Biochemist: The target is an archaeal DUF424 domain-containing protein: MICIRIHTRGTERLLAACDADIVGKTFSSGKRRIEVTESFYKEDVVEDEVLLNWLRLATIANLVGERTVGIAVDNGFVDPDSVIVIGGVPHAQLARMI

The starting binder is a nanobody, numbered sequentially along its chain: QVQLVETGGGLVQAGGSLRLSCAASGSTSSIYRMGWFRQAPGKEREFVATINGFDGNPYYADSVKGRFTISRDNGKNMVYLQMHSLKPEDTAIYYCAASTRIDVIDEEDITYWGQGTQVTVSS

Modelled complex:
């Protein structure tokens, strides 16, 4: 299952998405840190197809977790070389979504 | 190009309060996170506080949690750091920081830095 939340700022529509089992957790590697907060990532819990639909509509996406990032990579939204791993958890950020 | 300008630094007695301001100008549409770092003499620059540009969620270093408050002005590219219960160890140059990354907090993920403003806390 995947947590999603849609944020808007002007003309930007941000898809914040993460694996449901990491919501509320914090991950770090050295000084690098990510906090997977409910307030930013969890408006709804969805299946993979809903994630893919939002990836097509968002102007920016922020994706965290093996399942969420993996789905985006496998479907051509994320270049695997742009994925960073923080505390064992993959993260990707995309701009200029169609 | 983004420029960040800090104001509000100065000298304050221990236990006192100070409010720092940071104004961002230029091509700010891709700035998704703003925050504050500080550098004490002879030490590495360290994280102080950050605020998410979309939901306004703040995050603080443990050393300032409960004493400092980060906030932003709606629709204006301004970020503030309200500092209370200041201690001599808070003495540092405070740098405004801006990032194109939404959720990662570290110095290496900062895209733009301000010039810094000195805060000195006397005992």
């Amino acid at each position: 299952m995947i947590c999603i939340r849609i944020h808007t700022r002007g003309t930007e529509r941000l898809l914040a998405a993460c694996d449901a089992d990491i919501v509320g957790k914090t991950f770090s590697s050295g000084k690098r840190r990510i906090e997977v907060t409910e307030s930013f990532y969890k408006e709804d819990v969805v299946e993979d197809e809903v994630l893919l639909n939002w990836l097509r509509l968002a102007t920016i996406a922020n994706l965290v977790g093996e399942r969420t990032v993996g789905i985006a990579v496998d479907n051509g939204f994320v270049d695997p070389d742009s994925v960073i791993v923080i505390g064992g958890v993959p993260h990707a950020q995309l701009a200029r979504m169609i | 190009q983004v420029q960040l300008v800090e104001t509000g630094g100065g000298l304050v007695q221990a236990g006192g309060s100070l409010r720092l301001s940071c104004a961002a100008s230029g091509s700010t549409s891709s700035i998704y996170r703003m925050g504050w770092f500080r550098q004490a003499p002879g030490k590495e620059r360290e994280f102080v506080a950050t605020i998410n540009g979309f939901d306004g969620n703040p995050y603080y270093a443990d050393s300032v949690k409960g004493r400092f408050t980060i906030s932003r002005d709606n629709g204006k590219n301004m970020v503030y750091l309200q500092m209370h219960s200041l201690k001599p160890e808070d003495t540092a140059i405070y740098y405004c920081a801006a990032s194109t990354r939404i959720d990662v907090i570290d110095e290496e993920d900062i895209t733009y830095w301000g010039q810094g403003t000195q805060v000195t806390v006397s005992s």

Structural biologist: Every structure and binding outcome here comes from computation, not measurement.

Biochemist: I only have budget for variants that improve binding. Does I to F at position 102 qualify? This CDR3 isoleucine rests against target L14, F40 and Q93, with a backbone hydrogen bond to Q93.

Structural biologist: It doesn't; predicted binding falls sharply. No reliable binding mode emerges, so I can only suggest that the ring is hard to accommodate in this particular interface.

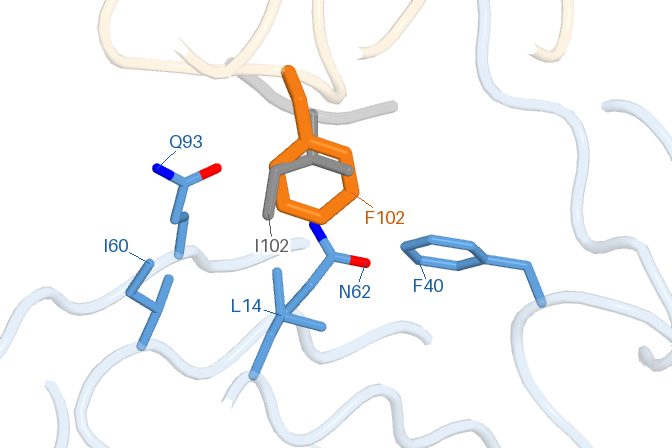
I to F at position 102 near target L14, F40 and Q93, with the old side chain gray, the new one orange and target residues blue. The close-ups each come from a single predicted structure, whose polar contacts are dashed; a bond that most other predictions lack is treated as absent in the text.

Biochemist: In CDR1, Y32 touches target R9, E12 and I60 and hydrogen-bonds to E12. Does Y to N at position 32 strengthen or weaken the complex?

Structural biologist: It does neither in the prediction, so the starting design remains our template. N32 hydrogen-bonds to target R9, and binder G53 replaces S29 as a backbone partner of that arginine. These gains may offset the lost ring.

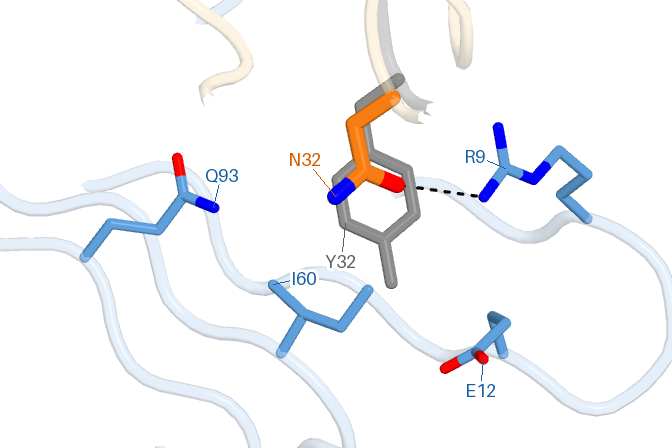
Y to N at position 32, beside target R9, E12 and I60.

Biochemist: Would you keep or drop a variant with I to R at position 102 and D to K at position 103? I102 meets target L14, F40 and Q93; D103 touches target I34 and hydrogen-bonds to Y41, N62 and H91.

Structural biologist: Drop it; modelled binding suffers badly, with no convincing placement. Two positive charges probably sit poorly among hydrophobic side chains and near the target's arginines.

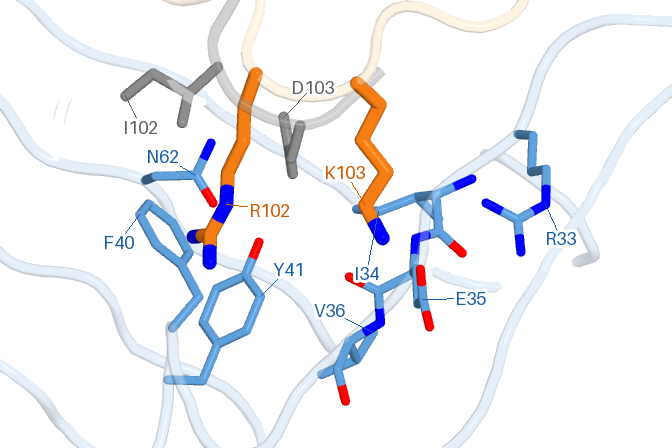
I to R at position 102 and D to K at position 103, laid onto the earlier pose near target I34, F40, Y41 and N62.

Biochemist: Tell me whether F to W at position 54 with D to L at position 103 affects binding. F54, in CDR2, contacts target H7, R9, L14 and F40, while D103 makes those hydrogen bonds.

Structural biologist: It seems to: predicted binding improves, and this becomes the template. W54 keeps those partners and adds target I60, while L103 lies against target R32, I34 and I86. CDR1 loses contacts with target R9 as its Y32 gains target L14, F40 and Q93. Extra nonpolar contact plausibly helps, though neither mutation can be credited alone.

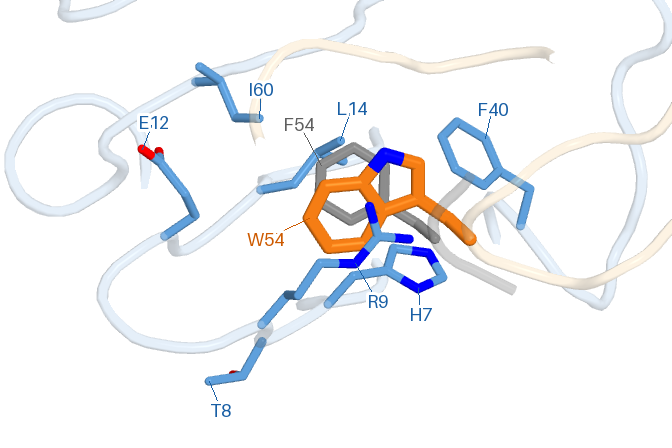
F to W at position 54, among target H7, R9, L14, F40 and I60.

Biochemist: Does Y to R at position 59 with R to G at position 101 qualify for my budget? Binder Y59 leans on target R33, and binder R101 only grazes target I84, H91 and Q93.

Structural biologist: It doesn't; computed binding drops steeply, and the binder's position becomes uncertain. The new arginine could repel target R33, or glycine could loosen CDR3.

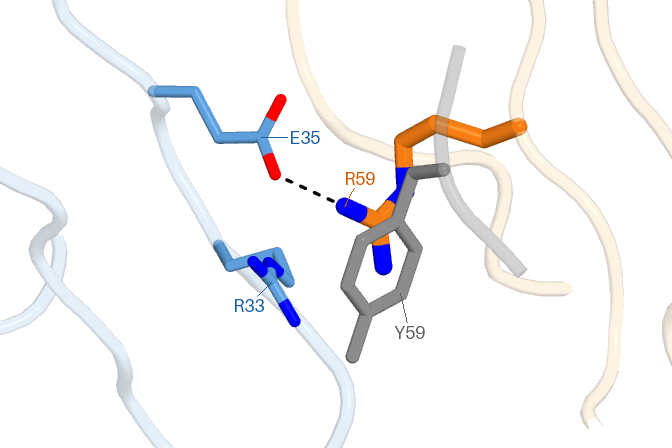
Y to R at position 59, beside target R33 and E35.

Biochemist: In CDR2, N52 sits against target F40. Does N to D at position 52 strengthen or weaken the complex?

Structural biologist: It weakens the modelled complex greatly. D52 has no consistent target contact, binder W54 loses target I60, and binder D55 loses its hydrogen bond to the backbone of target F40. The mutation may unsettle the loop.

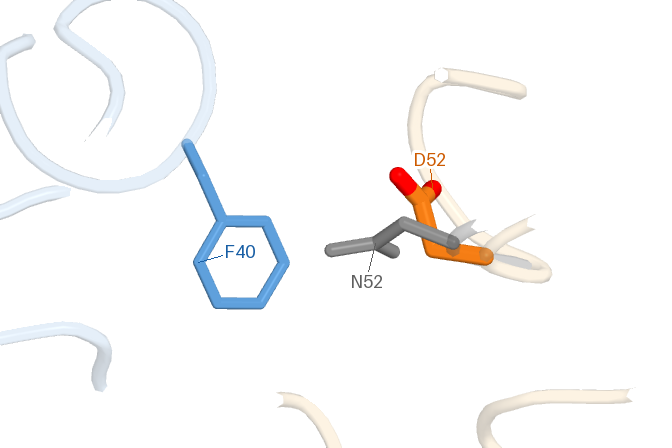
N to D at position 52, beside target F40.

Biochemist: Would you keep or drop N to S at position 52, at that same contact with target F40?

Structural biologist: Drop it; expected binding suffers heavily. Serine also fails to hold the contact, and binder Y32 trades target L14, F40 and Q93 for I60, although CDR3 gains contacts with target H91 and Q93. Since a neutral replacement fails too, asparagine's shape and amide probably matter.

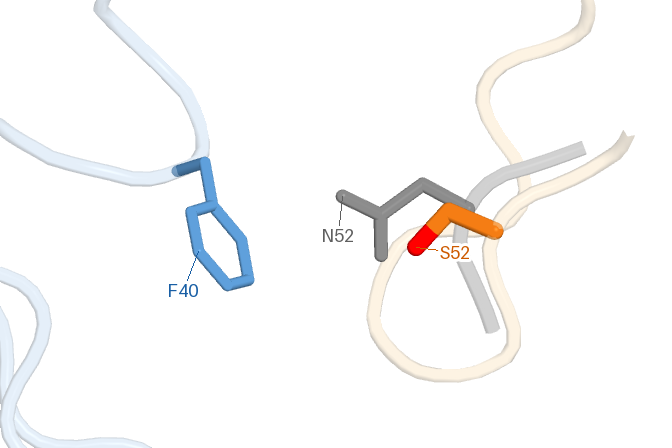
N to S at position 52, beside target F40.

Biochemist: Tell me whether S to K at position 29 with D to Q at position 55 affects binding. S29 just brushes target E12. D55 nestles against target S39 and F40, hydrogen-bonding to T37, S39 and the F40 backbone.

Structural biologist: It seems to: predicted binding weakens drastically, leaving no trustworthy arrangement. Glutamine may be too long for the hydrogen bonds around that helix, but the lysine could contribute.

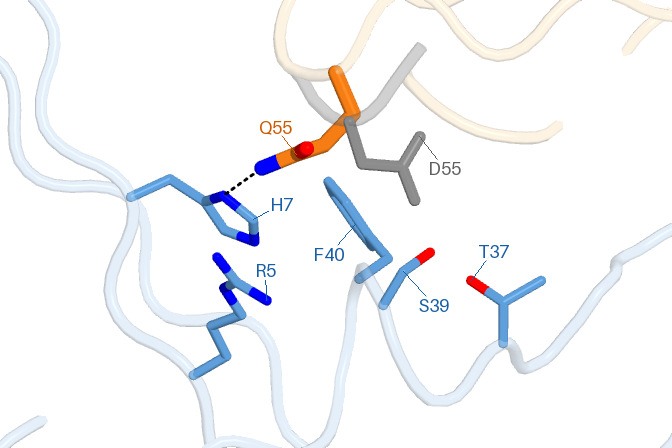
D to Q at position 55, near target T37, S39 and F40.

Biochemist: In CDR1, I31 now only skims target R9. Does I to V at position 31 qualify as an improvement?

Structural biologist: It doesn't; computed binding goes down. V31 makes no lasting contact, and binder Y32 exchanges target L14, F40 and Q93 for I60, while CDR2 picks up interactions with target T8 and R33. Isoleucine may help indirectly by positioning its neighbor.

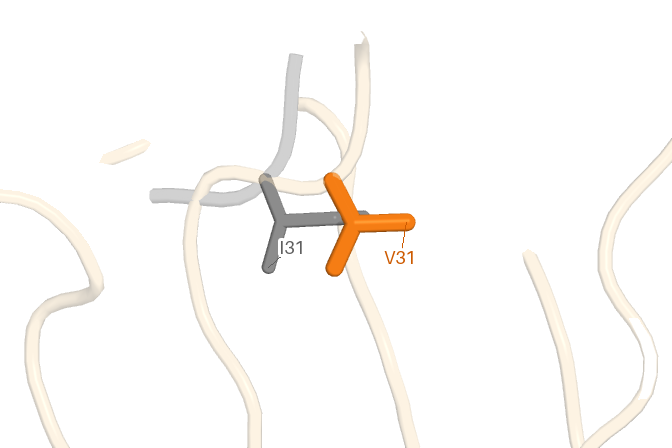
I to V at position 31, with no target residue close enough to draw.

Biochemist: Does Y to F at position 32 strengthen or weaken the complex? In this template, the tyrosine touches target L14, F40, N62 and Q93.

Structural biologist: Neither; predicted binding is about level, and the template stays. F32 contacts target L14, F40, I60 and N62, suggesting that the hydroxyl is dispensable.

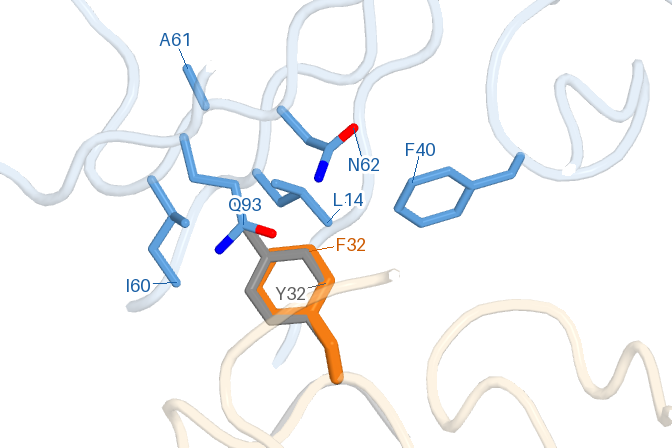
Y to F at position 32, among target L14, F40, I60 and N62.

Biochemist: Would you keep or drop I to F at position 102 on the current template? The isoleucine now meets target I34, F40 and N62, with its backbone bonded to Q93.

Structural biologist: Keep it; modelled binding improves, making this the template. F102 retains the backbone bond and spreads across target L14, F40, I60, N62 and Q93, while binder W54 gains target T8 and E12. The same mutation fares badly in the starting design, so the changes at binder positions 54 and 103 may let the ring settle differently.

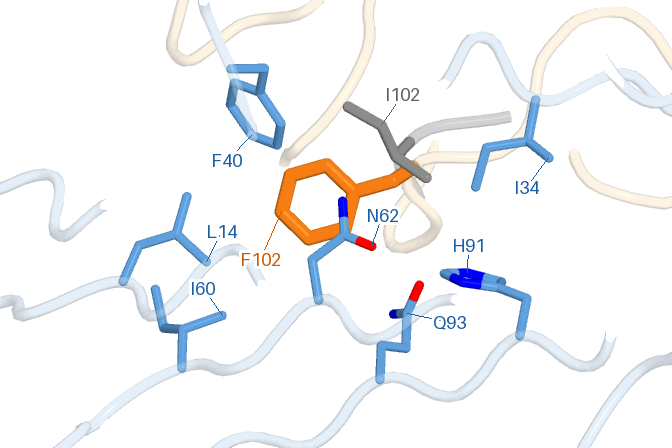
I to F at position 102, among target L14, F40, I60, N62 and Q93.

Biochemist: Tell me whether I to V at position 105 affects binding. That CDR3 isoleucine lies against target R33.

Structural biologist: It seems to: predicted binding improves, and valine joins the template. V105 makes only glancing contact with target K31 and R32, so the contacts don't explain the gain.

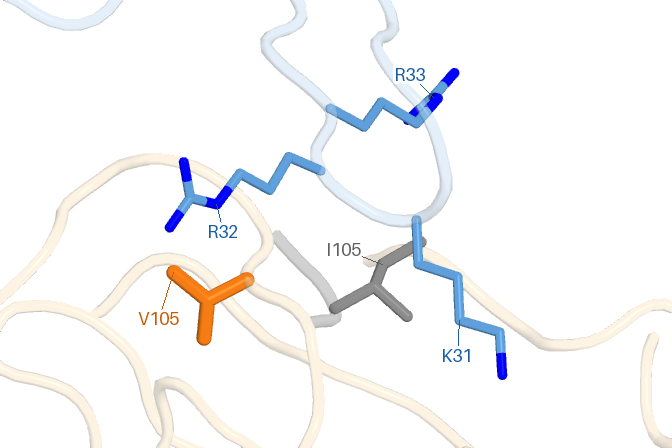
I to V at position 105, near target K31, R32 and R33.

Biochemist: Binder L103 now touches target R32 and H91. Does L to D at position 103, restoring the original residue, earn a place in my budget?

Structural biologist: It doesn't; expected binding plunges. D103 sits against target I34 and I86, and binder V104 loses its packing against target R33. Burying a carboxylate between isoleucines, without its original hydrogen bonds, is probably costly. This single mutation shows that leucine matters in this template.

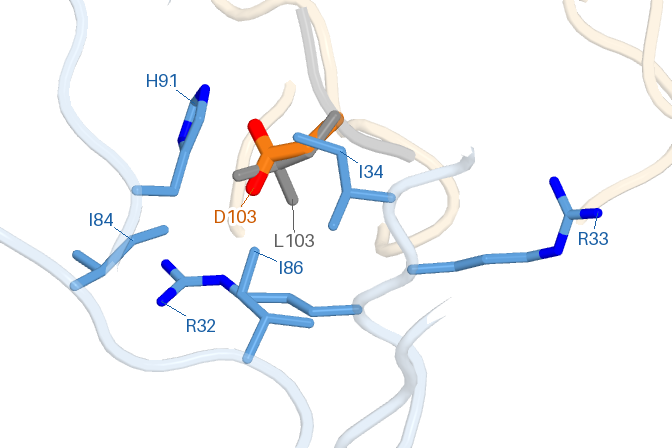
L to D at position 103, among target R32, I34, I86 and H91.

Biochemist: Does W to P at position 54 with L to R at position 103 strengthen or weaken the complex? W54 spans target H7, T8, R9, E12, L14, F40 and I60; L103 meets target R32 and H91.

Structural biologist: It weakens it severely in the prediction, with no dependable docking. Proline cannot cover tryptophan's broad footprint, and arginine may be repelled by target R32. Either could be responsible.

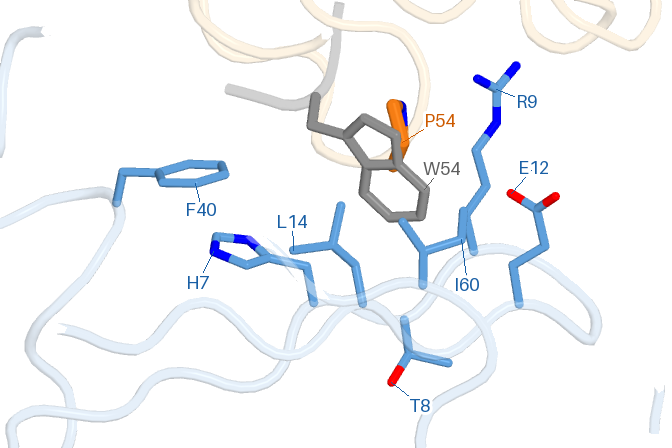
W to P at position 54, near target H7, R9, L14 and I60.

Biochemist: Would you keep or drop F to W at position 102 with D to G at position 106? F102 covers target L14, F40, I60, N62 and Q93, and D106 touches target K31.

Structural biologist: Keep it; computed binding improves, and both mutations enter the template. W102 holds the same partners and the backbone bond to target Q93, while G106 scarcely reaches target K31. Some contacts disappear, including binder W54 with target F40. The larger ring may fill the patch better, or glycine may relax the loop; this variant cannot separate them.

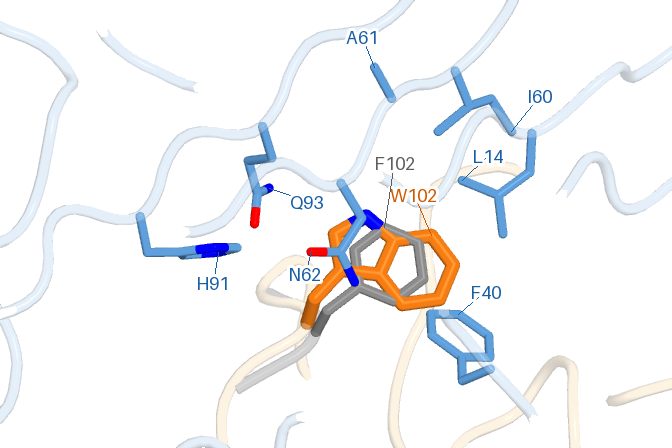
F to W at position 102, among target L14, F40, I60, N62 and Q93.

Biochemist: Tell me whether Y to I at position 32 with V to F at position 104 affects binding. Y32 touches target I60, while V104 rests on target R33 and pairs with its backbone.

Structural biologist: It seems to: predicted binding weakens greatly. I32 hardly reaches target I60 and Q93, and F104 still touches target R33 but loses the backbone hydrogen bond. Binder W102 also loses target I60, while gaining H91. Disrupted backbone pairing and looser packing are both plausible causes.

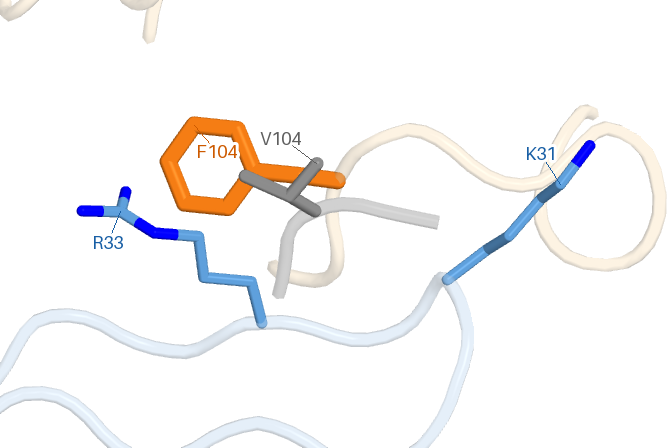
V to F at position 104, beside target K31 and R33.

Biochemist: Does Y to R at position 32 with D to W at position 55 qualify for funding? The template's residues contact target I60 and F40, respectively.

Structural biologist: It doesn't; modelled binding falls a long way, and no clear binding mode remains. Arginine may bring charge onto a hydrophobic patch, while tryptophan may crowd the target helix.

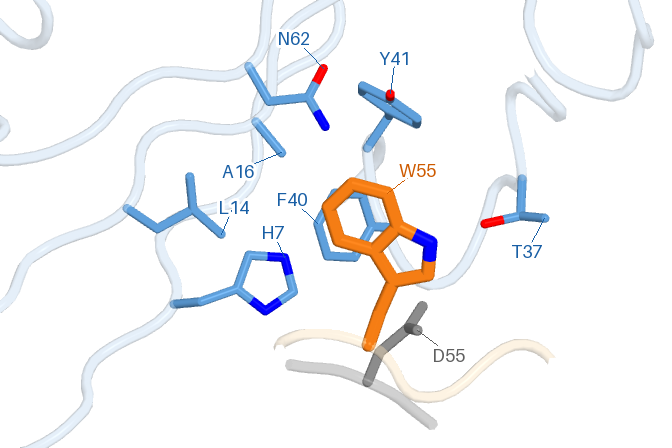
D to W at position 55, laid onto the earlier pose near target H7, T37 and F40.

Biochemist: Does D to Y at position 55 with R to H at position 101 strengthen or weaken the complex? D55 touches target F40, and R101 lies along target Q93.

Structural biologist: It weakens the predicted complex sharply. Y55 still meets target F40, but H101 only brushes target I84 and Q93. Binder W102 loses target I60, although binder L103 regains target H91. Bulk at 55 or shorter reach at 101 might displace the central packing.

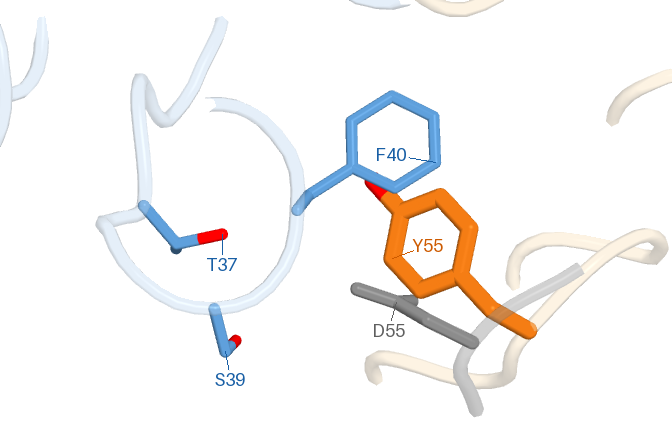
D to Y at position 55, near target T37, S39 and F40.

Biochemist: Which design comes out best overall?

Structural biologist: The one carrying W54, W102, L103, V105 and G106. Its modelled interface is confident, and it is predicted to bind far better than the start: QVQLVETGGGLVQAGGSLRLSCAASGSTSSIYRMGWFRQAPGKEREFVATINGWDGNPYYADSVKGRFTISRDNGKNMVYLQMHSLKPEDTAIYYCAASTRWLVVGEEDITYWGQGTQVTVSS

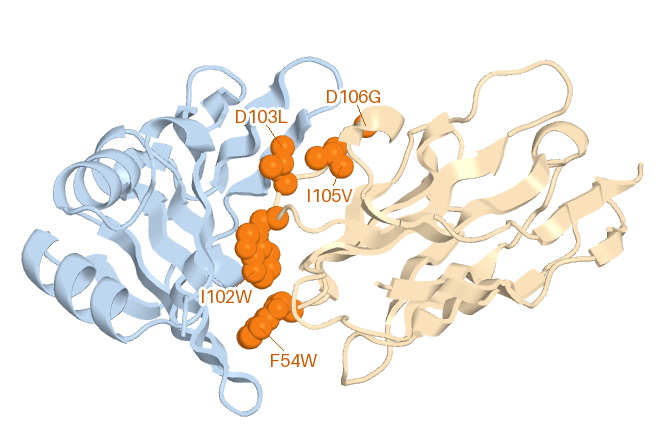
The whole final complex, with the target pale blue, the binder pale orange and side chains that differ from the start as orange spheres.

Biochemist: So what does this target want from a binder?

Structural biologist: The predictions favor large aromatics at binder positions 54 and 102, meeting over target L14 and I60. The first extends toward target H7 and R9, the second toward target F40, N62 and Q93. Context matters, because a ring at 102 helps only with W54 and L103 already present. Leucine suits 103, against target R32 and I86, and valine is preferred to isoleucine at 105.

Around that core, the favored design keeps binder V104 paired with the backbone of target R33, backbone hydrogen bonds from binder T100 and W102 to target Q93, and a salt bridge from binder D109 to target R32. The predictions also favor retaining the binder's N52 and I31, while position 32 tolerates asparagine or phenylalanine in the templates where they appear.

They argue against returning aspartate to 103. Added positive charge at the interface, bulkier residues at 55 or 104, and replacing binder R101 also look unfavorable, though those warnings rest on paired mutations.